How do you grip a protein surface that is mostly helix and crowded with charge? At this site on the bacterial divalent-cation tolerance protein CutA, aspartates and glutamates sit among a few basic side chains and small nonpolar patches. Any binder that covers them displaces water and has to offer something in return.

The target sequence: MTGQENKLLLIYTTLESVEDAKSVGRALVESKLAACVNILPAMTAIYEWQGELQEAGEVVMLIKTRKGCLDEALARAKEMHPYDTPALLVIEPSEVDRDFAAWIVEQTSAP

The starting antibody Fv, which is the first template: VH: EVQLVESGGGLVQPGGSLRLSCATSGYFDSIFSVHWVRQAPGKGLEWVASIKVTRGRTNYNQRFKGRFTISLDKSKRTAYLQMNSLRAEDTAVYYCASRTAGDGEYWGQGTLVTVSS VL: DIQMTQSPSSLSASVGDRVTITCRASQSLGGYLSYLLHWYQQKPGKAPKVLISYLSRLQSGVPSRFSGSGSGTDFTLTISSLQPEDFATYYCQHYQSSSSTFGQGTKVEIK

Folding the sequences together gives this model.
């Protein structure tokens, strides 16, 4: 794999519950499309819907993967995601610890 | 392993109704969606409807104009396809299929629906 | 909605031939959308069997002579050396958000 395909990326998404997040996160890790996921169990979303201000409890999931897995990970995450229009944002770190980057590549590579 | 068994097919008159069942056995917790796909005799595959297990979100092929309804009873591990106002062109083998978190896809053997007077 | 048009609709080939089947999307697919493409094999009187999921991921138990690729509007299933058990009808399938579309099928027959 090229150096560009090994670039570490994060996918940010939000879900209604920890159980929903675990379902998607477990699938990505088991398929080697993510090295790990972090689930932050409490988040408050404030947004406007149909002219009304909404306030809802959600969870945040950060998916740690590499460039070579990105498009497939997004496809799988979107397919499994319970929302019709989920937040799926790609975040590019400016720098990554070398040993951690190597671990990400190892966990997202076929045996 | 996931195994799917369709049932409820048979002969029905035009304008009639029929409910198909798709019973799931094996590793149900790995399934994130269930689909109905049909195949008329000598024809190709046509997607009918889907349901996501987590929140029951449903999607339909517009060709059926709301005549078909997919549902899921998680406690019975069974998906259903309610078919109303049946027409001769609805004659087909109806398959259920499931997609799993482990990148697997499993299909039942199909159940034949014949719409004829 | 995205429509999938398969070509050819049928073909005759000999054991050992290289066979290529194409699905064309009605709109150009970018990024993760191209990974929402799957290939199926169906033999007479049997349920379809998934061969390739997510563009190029070979399903367990499927021989390595099968491969999938593509981007944009054009996606291909390739059988590198046709075997007697490969005479069947092949379908592509694509998701678009909340819908799914099959190609019309390609019948592969013995010459």
């Amino acid at each position: 794999m090229t150096g560009q395909e090994n670039k570490l990326l994060l996918i940010y998404t939000t879900l209604e519950s920890v159980e929903d997040a675990k379902s998607v996160g477990r699938a990505l890790v088991e398929s080697k499309l993510a090295a790990c996921v972090n689930i932050l169990p409490a988040m408050t979303a404030i947004y406007e819907w149909q002219g009304e201000l909404q306030e809802a409890g959600e969870v945040v999931m950060l998916i740690k993967t590499r460039k070579g897995c990105l498009d497939e990970a997004l496809a799988r995450a979107k397919e499994m995601h319970p929302y019709d229009t989920p937040a799926l944002l790609v975040i590019e770190p400016s720098e990554v610890d070398r040993d951690f980057a190597a671990w990400i590549v190892e966990q997202t590579s076929a045996p | 392993e996931v195994q799917l068994v369709e049932s409820g097919g048979g002969l029905v008159q035009p304008g009639g109704s029929l409910r198909l069942s798709c019973a799931t056995s094996g590793y149900f917790d790995s399934i994130f969606s269930v689909h109905w796909v049909r195949q008329a005799p000598g024809k190709g595959l046509e997607w009918v409807a889907s349901i996501k297990v987590t929140r029951g979100r449903t999607n339909y092929n517009q060709r059926f104009k709301g005549r078909f309804t997919i549902s899921l009873d998680k406690s019975k591990r069974t998906a259903y396809l309610q078919m109303n106002s049946l027409r001769a062109e609805d004659t087909a083998v109806y398959y259920c299929a499931s997609r799993t978190a482990g990148d697997g896809e499993y299909w039942g053997q199909g159940t034949l629906v014949t719409v004829s007077s | 909605d995205i429509q999938m048009t398969q070509s050819p609709s049928s073909l005759s080939a000999s054991v050992g031939d290289r066979v290529t089947i194409t699905c064309r999307a009605s709109q150009s697919l970018g990024g993760y959308l191209s990974y929402l493409l799957h290939w199926y094999q169906q033999k007479p009187g049997k349920a379809p069997k998934v061969l390739i999921s997510y563009l190029s991921r070979l399903q367990s138990g499927v021989p390595s002579r099968f491969s999938g690729s593509g981007s944009g509007t054009d996606f291909t299933l390739t059988i590198s050396s046709l075997q007697p058990e490969d005479f069947a009808t092949y379908y592509c399938q694509h998701y678009q958000s909340s819908s799914s579309t099959f190609g019309q099928g390609t019948k592969v027959e013995i010459k």

Heavy and light chain residues carry the prefixes H: and L:, numbered sequentially along each chain, and unprefixed residues belong to CutA. Every structure and outcome here is computed by a prediction model, with nothing measured at the bench. A script picks the swaps, and each variant is compared with the template, the best design up to that point.

The first variant is H:T54K/L:Y95S. H:Thr54, in CDR-H2, rests against Pro82, while L:Tyr95, in CDR-L3, only grazes Glu79. The pair is predicted to strengthen binding and becomes the template. H:Lys54 keeps the Pro82 contact and forms salt bridges with Glu19 and Asp20. Its neighbor H:Arg55 gives up Asp20 and settles against Tyr83, and L:Ser95 makes no lasting contact. A long cation plausibly suits this acidic corner, though the serine may contribute too.

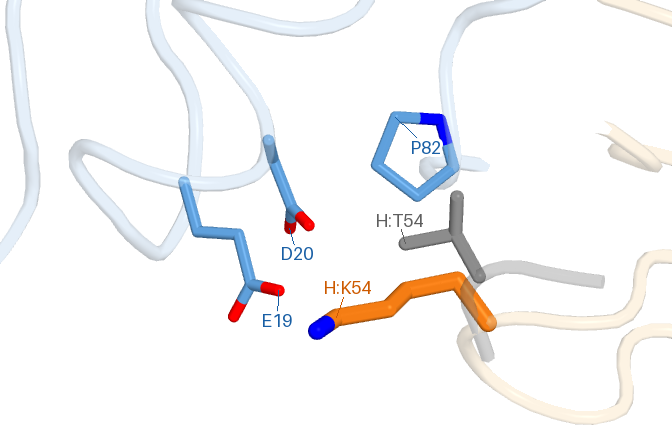
H:T54K beside Glu19, Asp20 and Pro82, with the old side chain in gray, the new one in orange and target residues in blue. Throughout, dashed lines are the polar contacts of just the one model drawn; the discussion ignores those that don't recur across predictions.

In L:G31T/L:Y54F, a CDR-L1 glycine that brushes Asp71 changes along with a CDR-L2 tyrosine that lies against Glu72, Arg76 and Glu79, hydrogen bonding to the last. Predicted binding is much weaker. L:Thr31 gains a hydrogen bond to Asp71, but L:Phe54 loses both Glu72 and the bond to Glu79. Covering a carboxylate without a hydroxyl to satisfy it may be costly, and replacing a flexible glycine could also strain the loop.

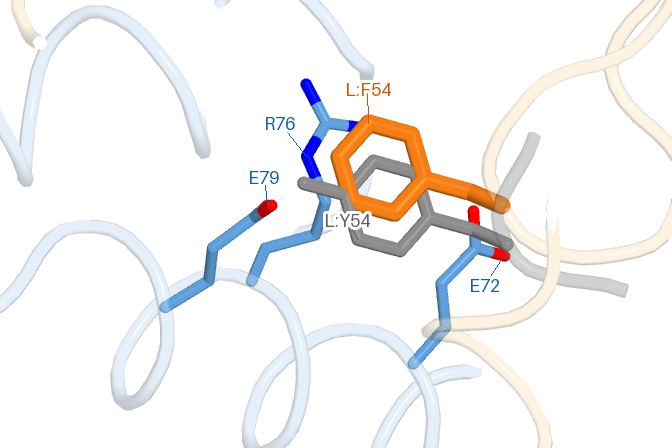
L:Y54F with Glu72, Arg76 and Glu79.

L:L36I alters a single CDR-L1 residue, a leucine that sits on Ala75. This swap is predicted to weaken binding. The isoleucine still meets Ala75 and adds Glu79, so lost contacts do not explain the result. Branching close to the backbone may fit this spot poorly.

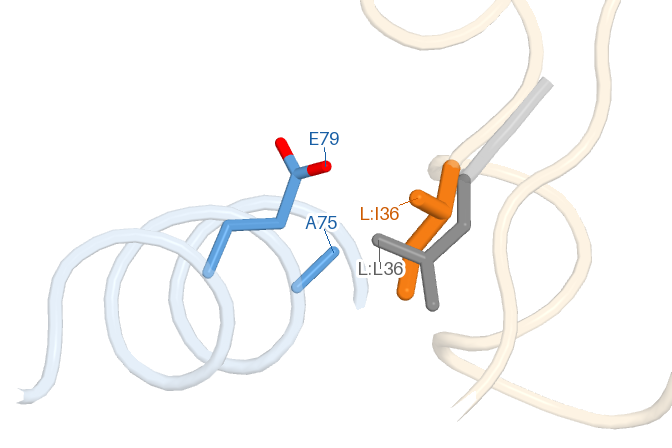
L:L36I with Ala75 and Glu79.

L:Y54K/L:R57P replaces two CDR-L2 residues: the tyrosine bonded to Glu79, and an arginine that pairs with Glu72 while lying near the like charge of Arg76. Predicted binding falls sharply. The model cannot place this antibody with confidence, so there are no new contacts to read. Losing a ring and a salt bridge together, with a proline constraining the backbone, is a plausible cause.

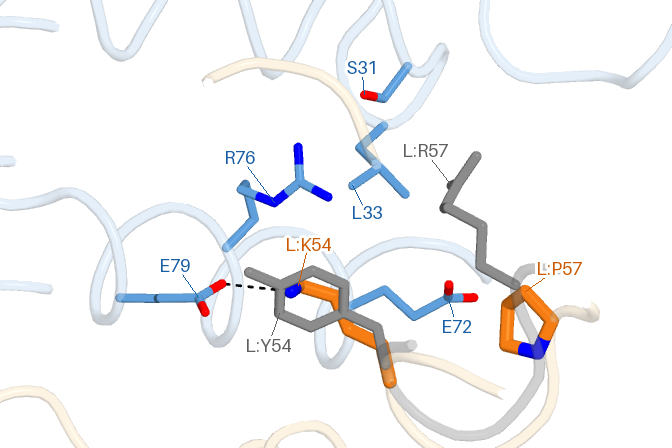
L:Y54K/L:R57P with target residues including Glu72, Arg76 and Glu79.

Next comes H:F32L/H:R55P. H:Phe32, in CDR-H1, covers Glu79 and Met80, and H:Arg55 pairs with Glu16 while leaning on Pro82 and Tyr83. Predicted binding is about the same, and the template stays. The leucine retains only Met80, the proline only Pro82, and H:Lys54 slips off Pro82. The lost contacts, including the Glu16 salt bridge, seem to be worth little, perhaps because water competes well for exposed charges.

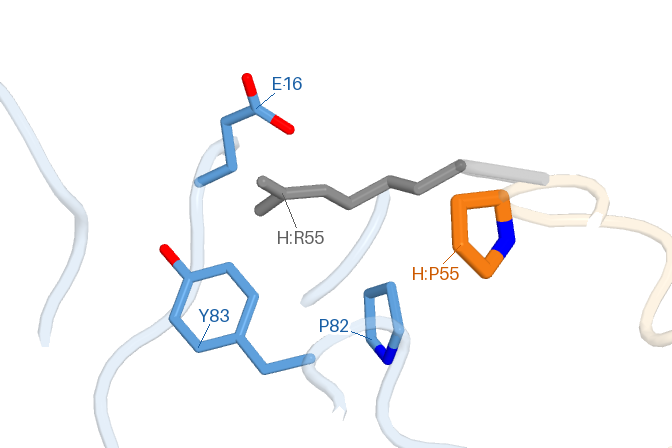
H:R55P with Glu16, Pro82 and Tyr83.

H:R55I/L:Y32M changes that arginine again, along with a CDR-L1 tyrosine spread across Asp71, Leu74, Ala75 and Lys78. Here predicted binding is weaker. H:Ile55 keeps just Pro82, L:Met32 reaches the same residues as the tyrosine, and H:Lys52 adds a bond to the Tyr83 backbone. Since the arginine was replaced before without evident cost, suspicion falls on trading a rigid ring for a flexible chain, although isoleucine could bring its own penalty.

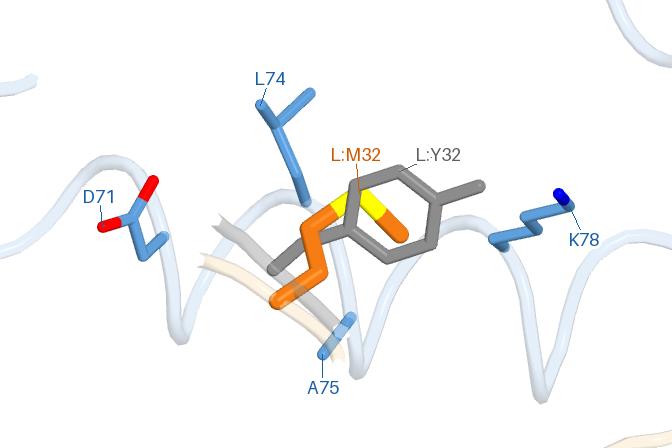
L:Y32M with Asp71, Leu74, Ala75 and Lys78.

H:D103P/L:L36Y swaps the CDR-H3 aspartate that forms a salt bridge with Arg76, plus the leucine on Ala75. Predicted binding is stronger, and both swaps enter the template. H:Pro103 lies against Arg76, while L:Tyr36 keeps the Ala75 contact and hydrogen bonds to that residue's backbone. The tyrosine offers a polar anchor that neither leucine nor isoleucine can. Proline may stiffen the loop and removes a negative charge facing an acidic surface, so either swap could be responsible.

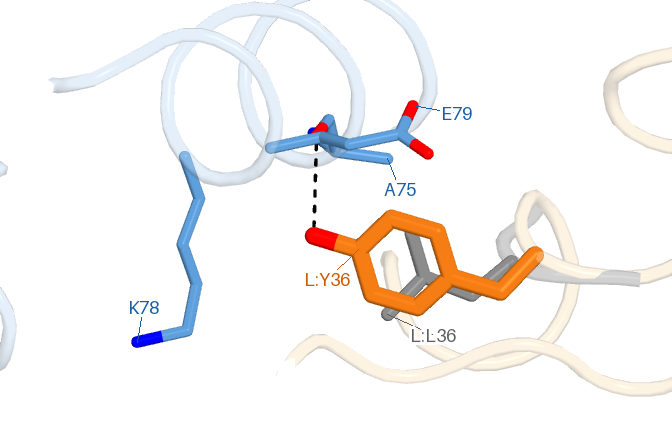
L:L36Y with Ala75, Lys78 and Glu79.

In H:K52N/L:Y35D, the outgoing CDR-H2 lysine hydrogen bonds to the backbone of Glu79 and His81, and the outgoing CDR-L1 tyrosine rests on Asp71 and Glu72. The combination is predicted to weaken binding greatly. No reliable binding geometry emerges. Asparagine is probably too short to reach the lysine's partners, and aspartate would bring a negative charge up to acidic residues.

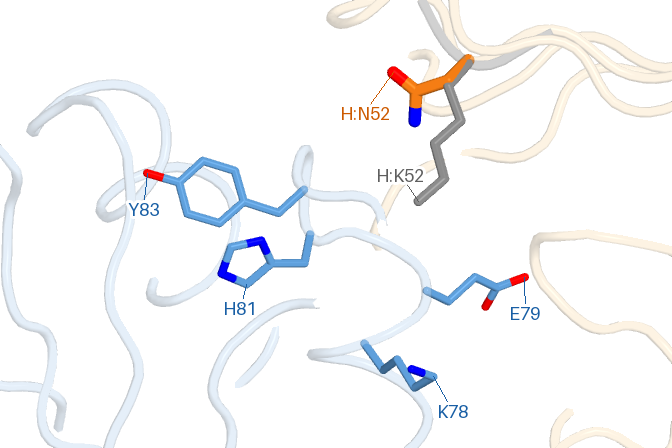
H:K52N, with the variant laid onto the earlier design's pose, near Lys78, Glu79, His81 and Tyr83.

H:A101Y changes a CDR-H3 alanine whose contact with the target is a backbone hydrogen bond to Arg76. It is predicted to strengthen binding and is carried forward. The tyrosine preserves that bond and lays its side chain against Ser23 and Met80. With no companion swap, the gain belongs to this position, most likely because the ring covers surface that alanine cannot reach.

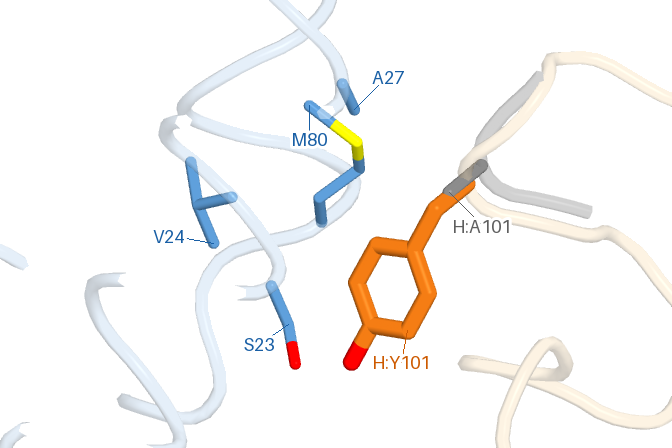
H:A101Y with Ser23, Val24, Ala27 and Met80.

H:P103Q/L:Y32F exchanges the proline against Arg76 and the tyrosine spanning Asp71, Leu74, Ala75 and Lys78. Predicted binding is essentially unchanged, so the template is kept. H:Gln103 hydrogen bonds to Arg76, and L:Phe32 holds on to everything except Asp71. Unless the effects cancel, this suggests that the hydroxyl of L:Tyr32 is dispensable and that H:103 accepts quite different neutral residues.

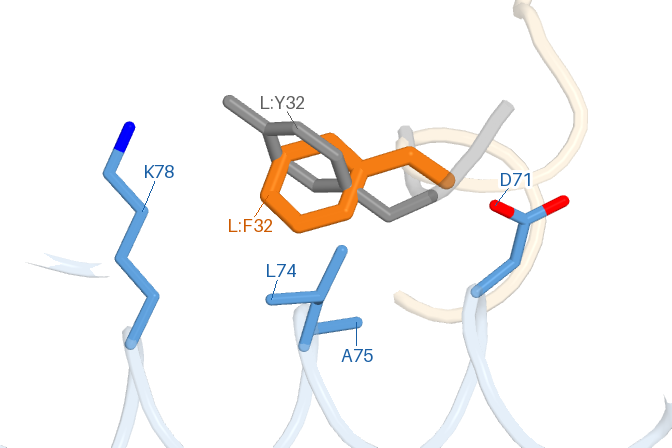
L:Y32F with Asp71, Leu74, Ala75 and Lys78.

H:R99N/L:Y32L takes the same tyrosine together with a CDR-H3 arginine that forms a salt bridge with Glu79. The result is far weaker predicted binding. H:Asn99 finds no stable partner, and L:Leu32 falls short of Lys78. Although L:Tyr54 picks up Glu72, H:Pro103 leaves Arg76 and L:Tyr36 loses its bond to Ala75. Removing both the charge pair and the ring appears to loosen the surrounding interface.

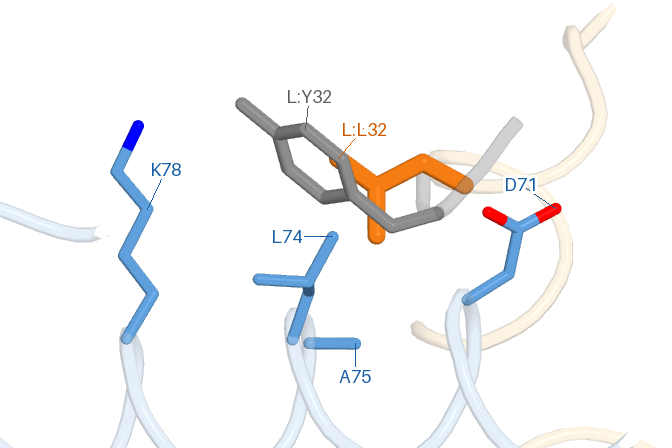
L:Y32L with Asp71, Leu74, Ala75 and Lys78.

H:Y101L/H:P103D stays within CDR-H3, replacing the tyrosine on Ser23 and Met80 and the proline on Arg76. This variant is predicted to weaken binding. Leucine still touches Ser23 and Met80, but the backbone bond to Arg76 disappears. The restored aspartate hardly reaches Arg76, and L:Tyr32 loses Lys78. The loop may have shifted, leaving the acid without its old salt bridge.

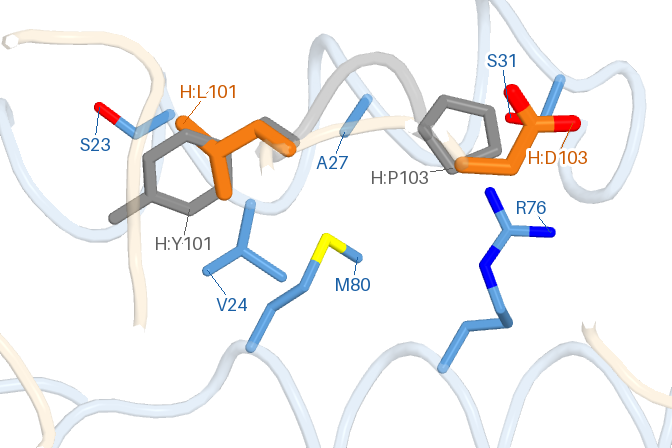
H:Y101L/H:P103D with target residues including Ser23, Arg76 and Met80.

H:R99T/L:R57K replaces the arginines paired with Glu79 and Glu72, respectively. Predicted binding comes out weaker. The threonine has no persistent contact, the lysine only skims Glu72, and H:Lys54 comes off Pro82. Keeping a positive charge at L:57 is not enough to keep its salt bridge, perhaps because arginine reaches farther. Either lost pairing could account for the decline.

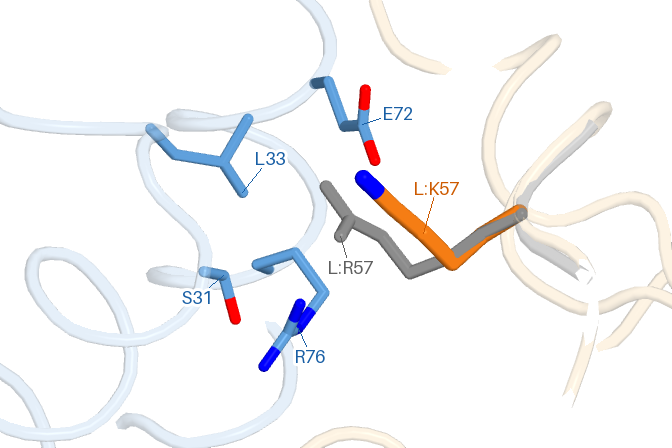
L:R57K with Ser31, Leu33, Glu72 and Arg76.

H:Y101G/L:S95Y swaps the tyrosine covering Ser23 and Met80 and a serine with no regular target contact. Predicted binding is substantially weaker. Glycine retains the backbone bond to Arg76 but leaves Ser23 and Met80 behind, and H:Pro103 loses Arg76. The returning L:Tyr95 again only grazes Glu79. Lost packing and a floppier CDR-H3 would fit the earlier gain from H:A101Y, though the light chain swap may share the cost.

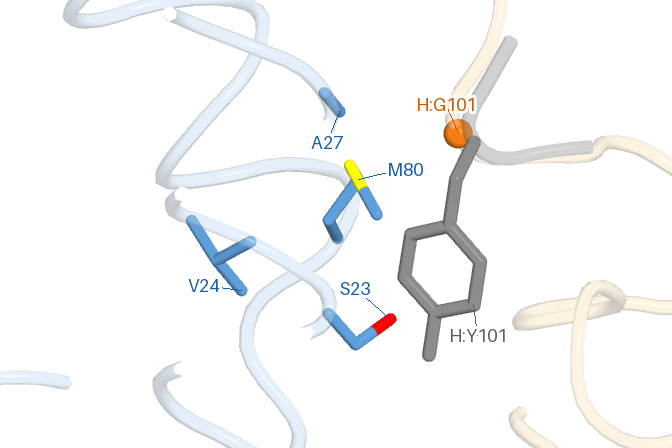
H:Y101G with Ser23, Val24, Ala27 and Met80.

H:K52R/L:Y35L changes the lysine bonded to the Glu79 and His81 backbone and the tyrosine on Asp71 and Glu72. These swaps are predicted to weaken binding. Yet H:Arg52 keeps the lysine's bonds and adds the Met80 backbone, L:Leu35 adds Ala75, and L:Tyr32 gains a hydrogen bond to Lys78. The contacts do not explain this outcome, a reminder that touching more residues need not mean fitting better.

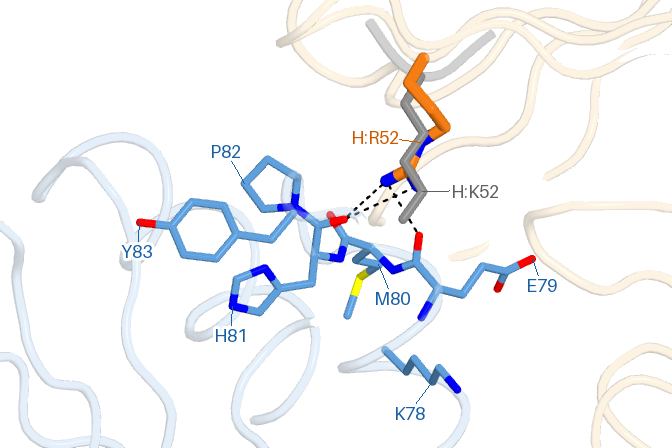
H:K52R with the target stretch from Lys78 to Tyr83.

The best design overall is the template completed by H:A101Y, carrying H:T54K/H:A101Y/H:D103P/L:L36Y/L:Y95S. Its interface is modelled with confidence, and its predicted binding is much stronger than that of the starting antibody.

Its sequence: VH: EVQLVESGGGLVQPGGSLRLSCATSGYFDSIFSVHWVRQAPGKGLEWVASIKVKRGRTNYNQRFKGRFTISLDKSKRTAYLQMNSLRAEDTAVYYCASRTYGPGEYWGQGTLVTVSS VL: DIQMTQSPSSLSASVGDRVTITCRASQSLGGYLSYYLHWYQQKPGKAPKVLISYLSRLQSGVPSRFSGSGSGTDFTLTISSLQPEDFATYYCQHSQSSSSTFGQGTKVEIK

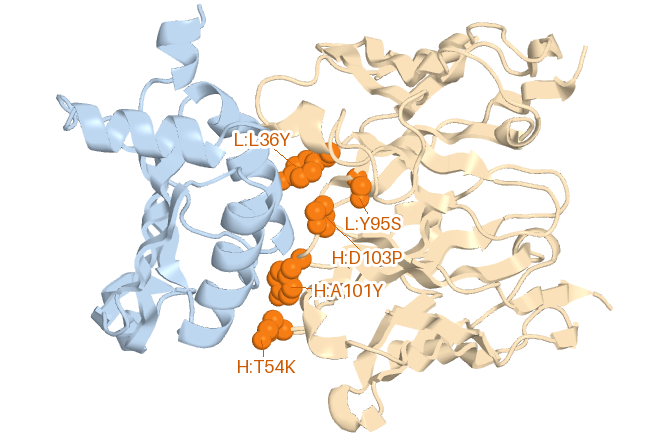
The whole final complex, with CutA in pale blue, the antibody in pale orange and the side chains that differ from the start as orange spheres.

On this target, the predictions favor long cations facing the acids: H:Arg99 at Glu79, L:Arg57 at Glu72 and H:Lys54 at Asp20, with H:Lys52 donating hydrogen bonds to the Glu79 and His81 backbone. H:Arg57 pairs with Asp84 but is never varied, and the H:Arg55 bridge to Glu16 looks optional.

They also favor aromatic side chains along the helices. The clearest case is H:Tyr101 on Ser23 and Met80. A ring at L:32 covers Leu74, Ala75 and Lys78, L:Tyr35 covers Asp71 and Glu72, and L:Tyr36 and L:Tyr54 add hydrogen bonds to the Ala75 backbone and Glu79. Opposite Arg76, a neutral proline or glutamine at H:103 serves, and a small serine suffices at L:95.

The predictions argue against isoleucine at L:36, shortening H:Arg99, trading these tyrosines for aliphatic residues or glycine, removing the L:Tyr54 hydroxyl, and placing acids at L:35 or H:103. Even swaps between lysine and arginine deserve caution. Apart from H:A101Y and L:L36I, these lessons rest on paired swaps, so the role of each individual residue remains an inference.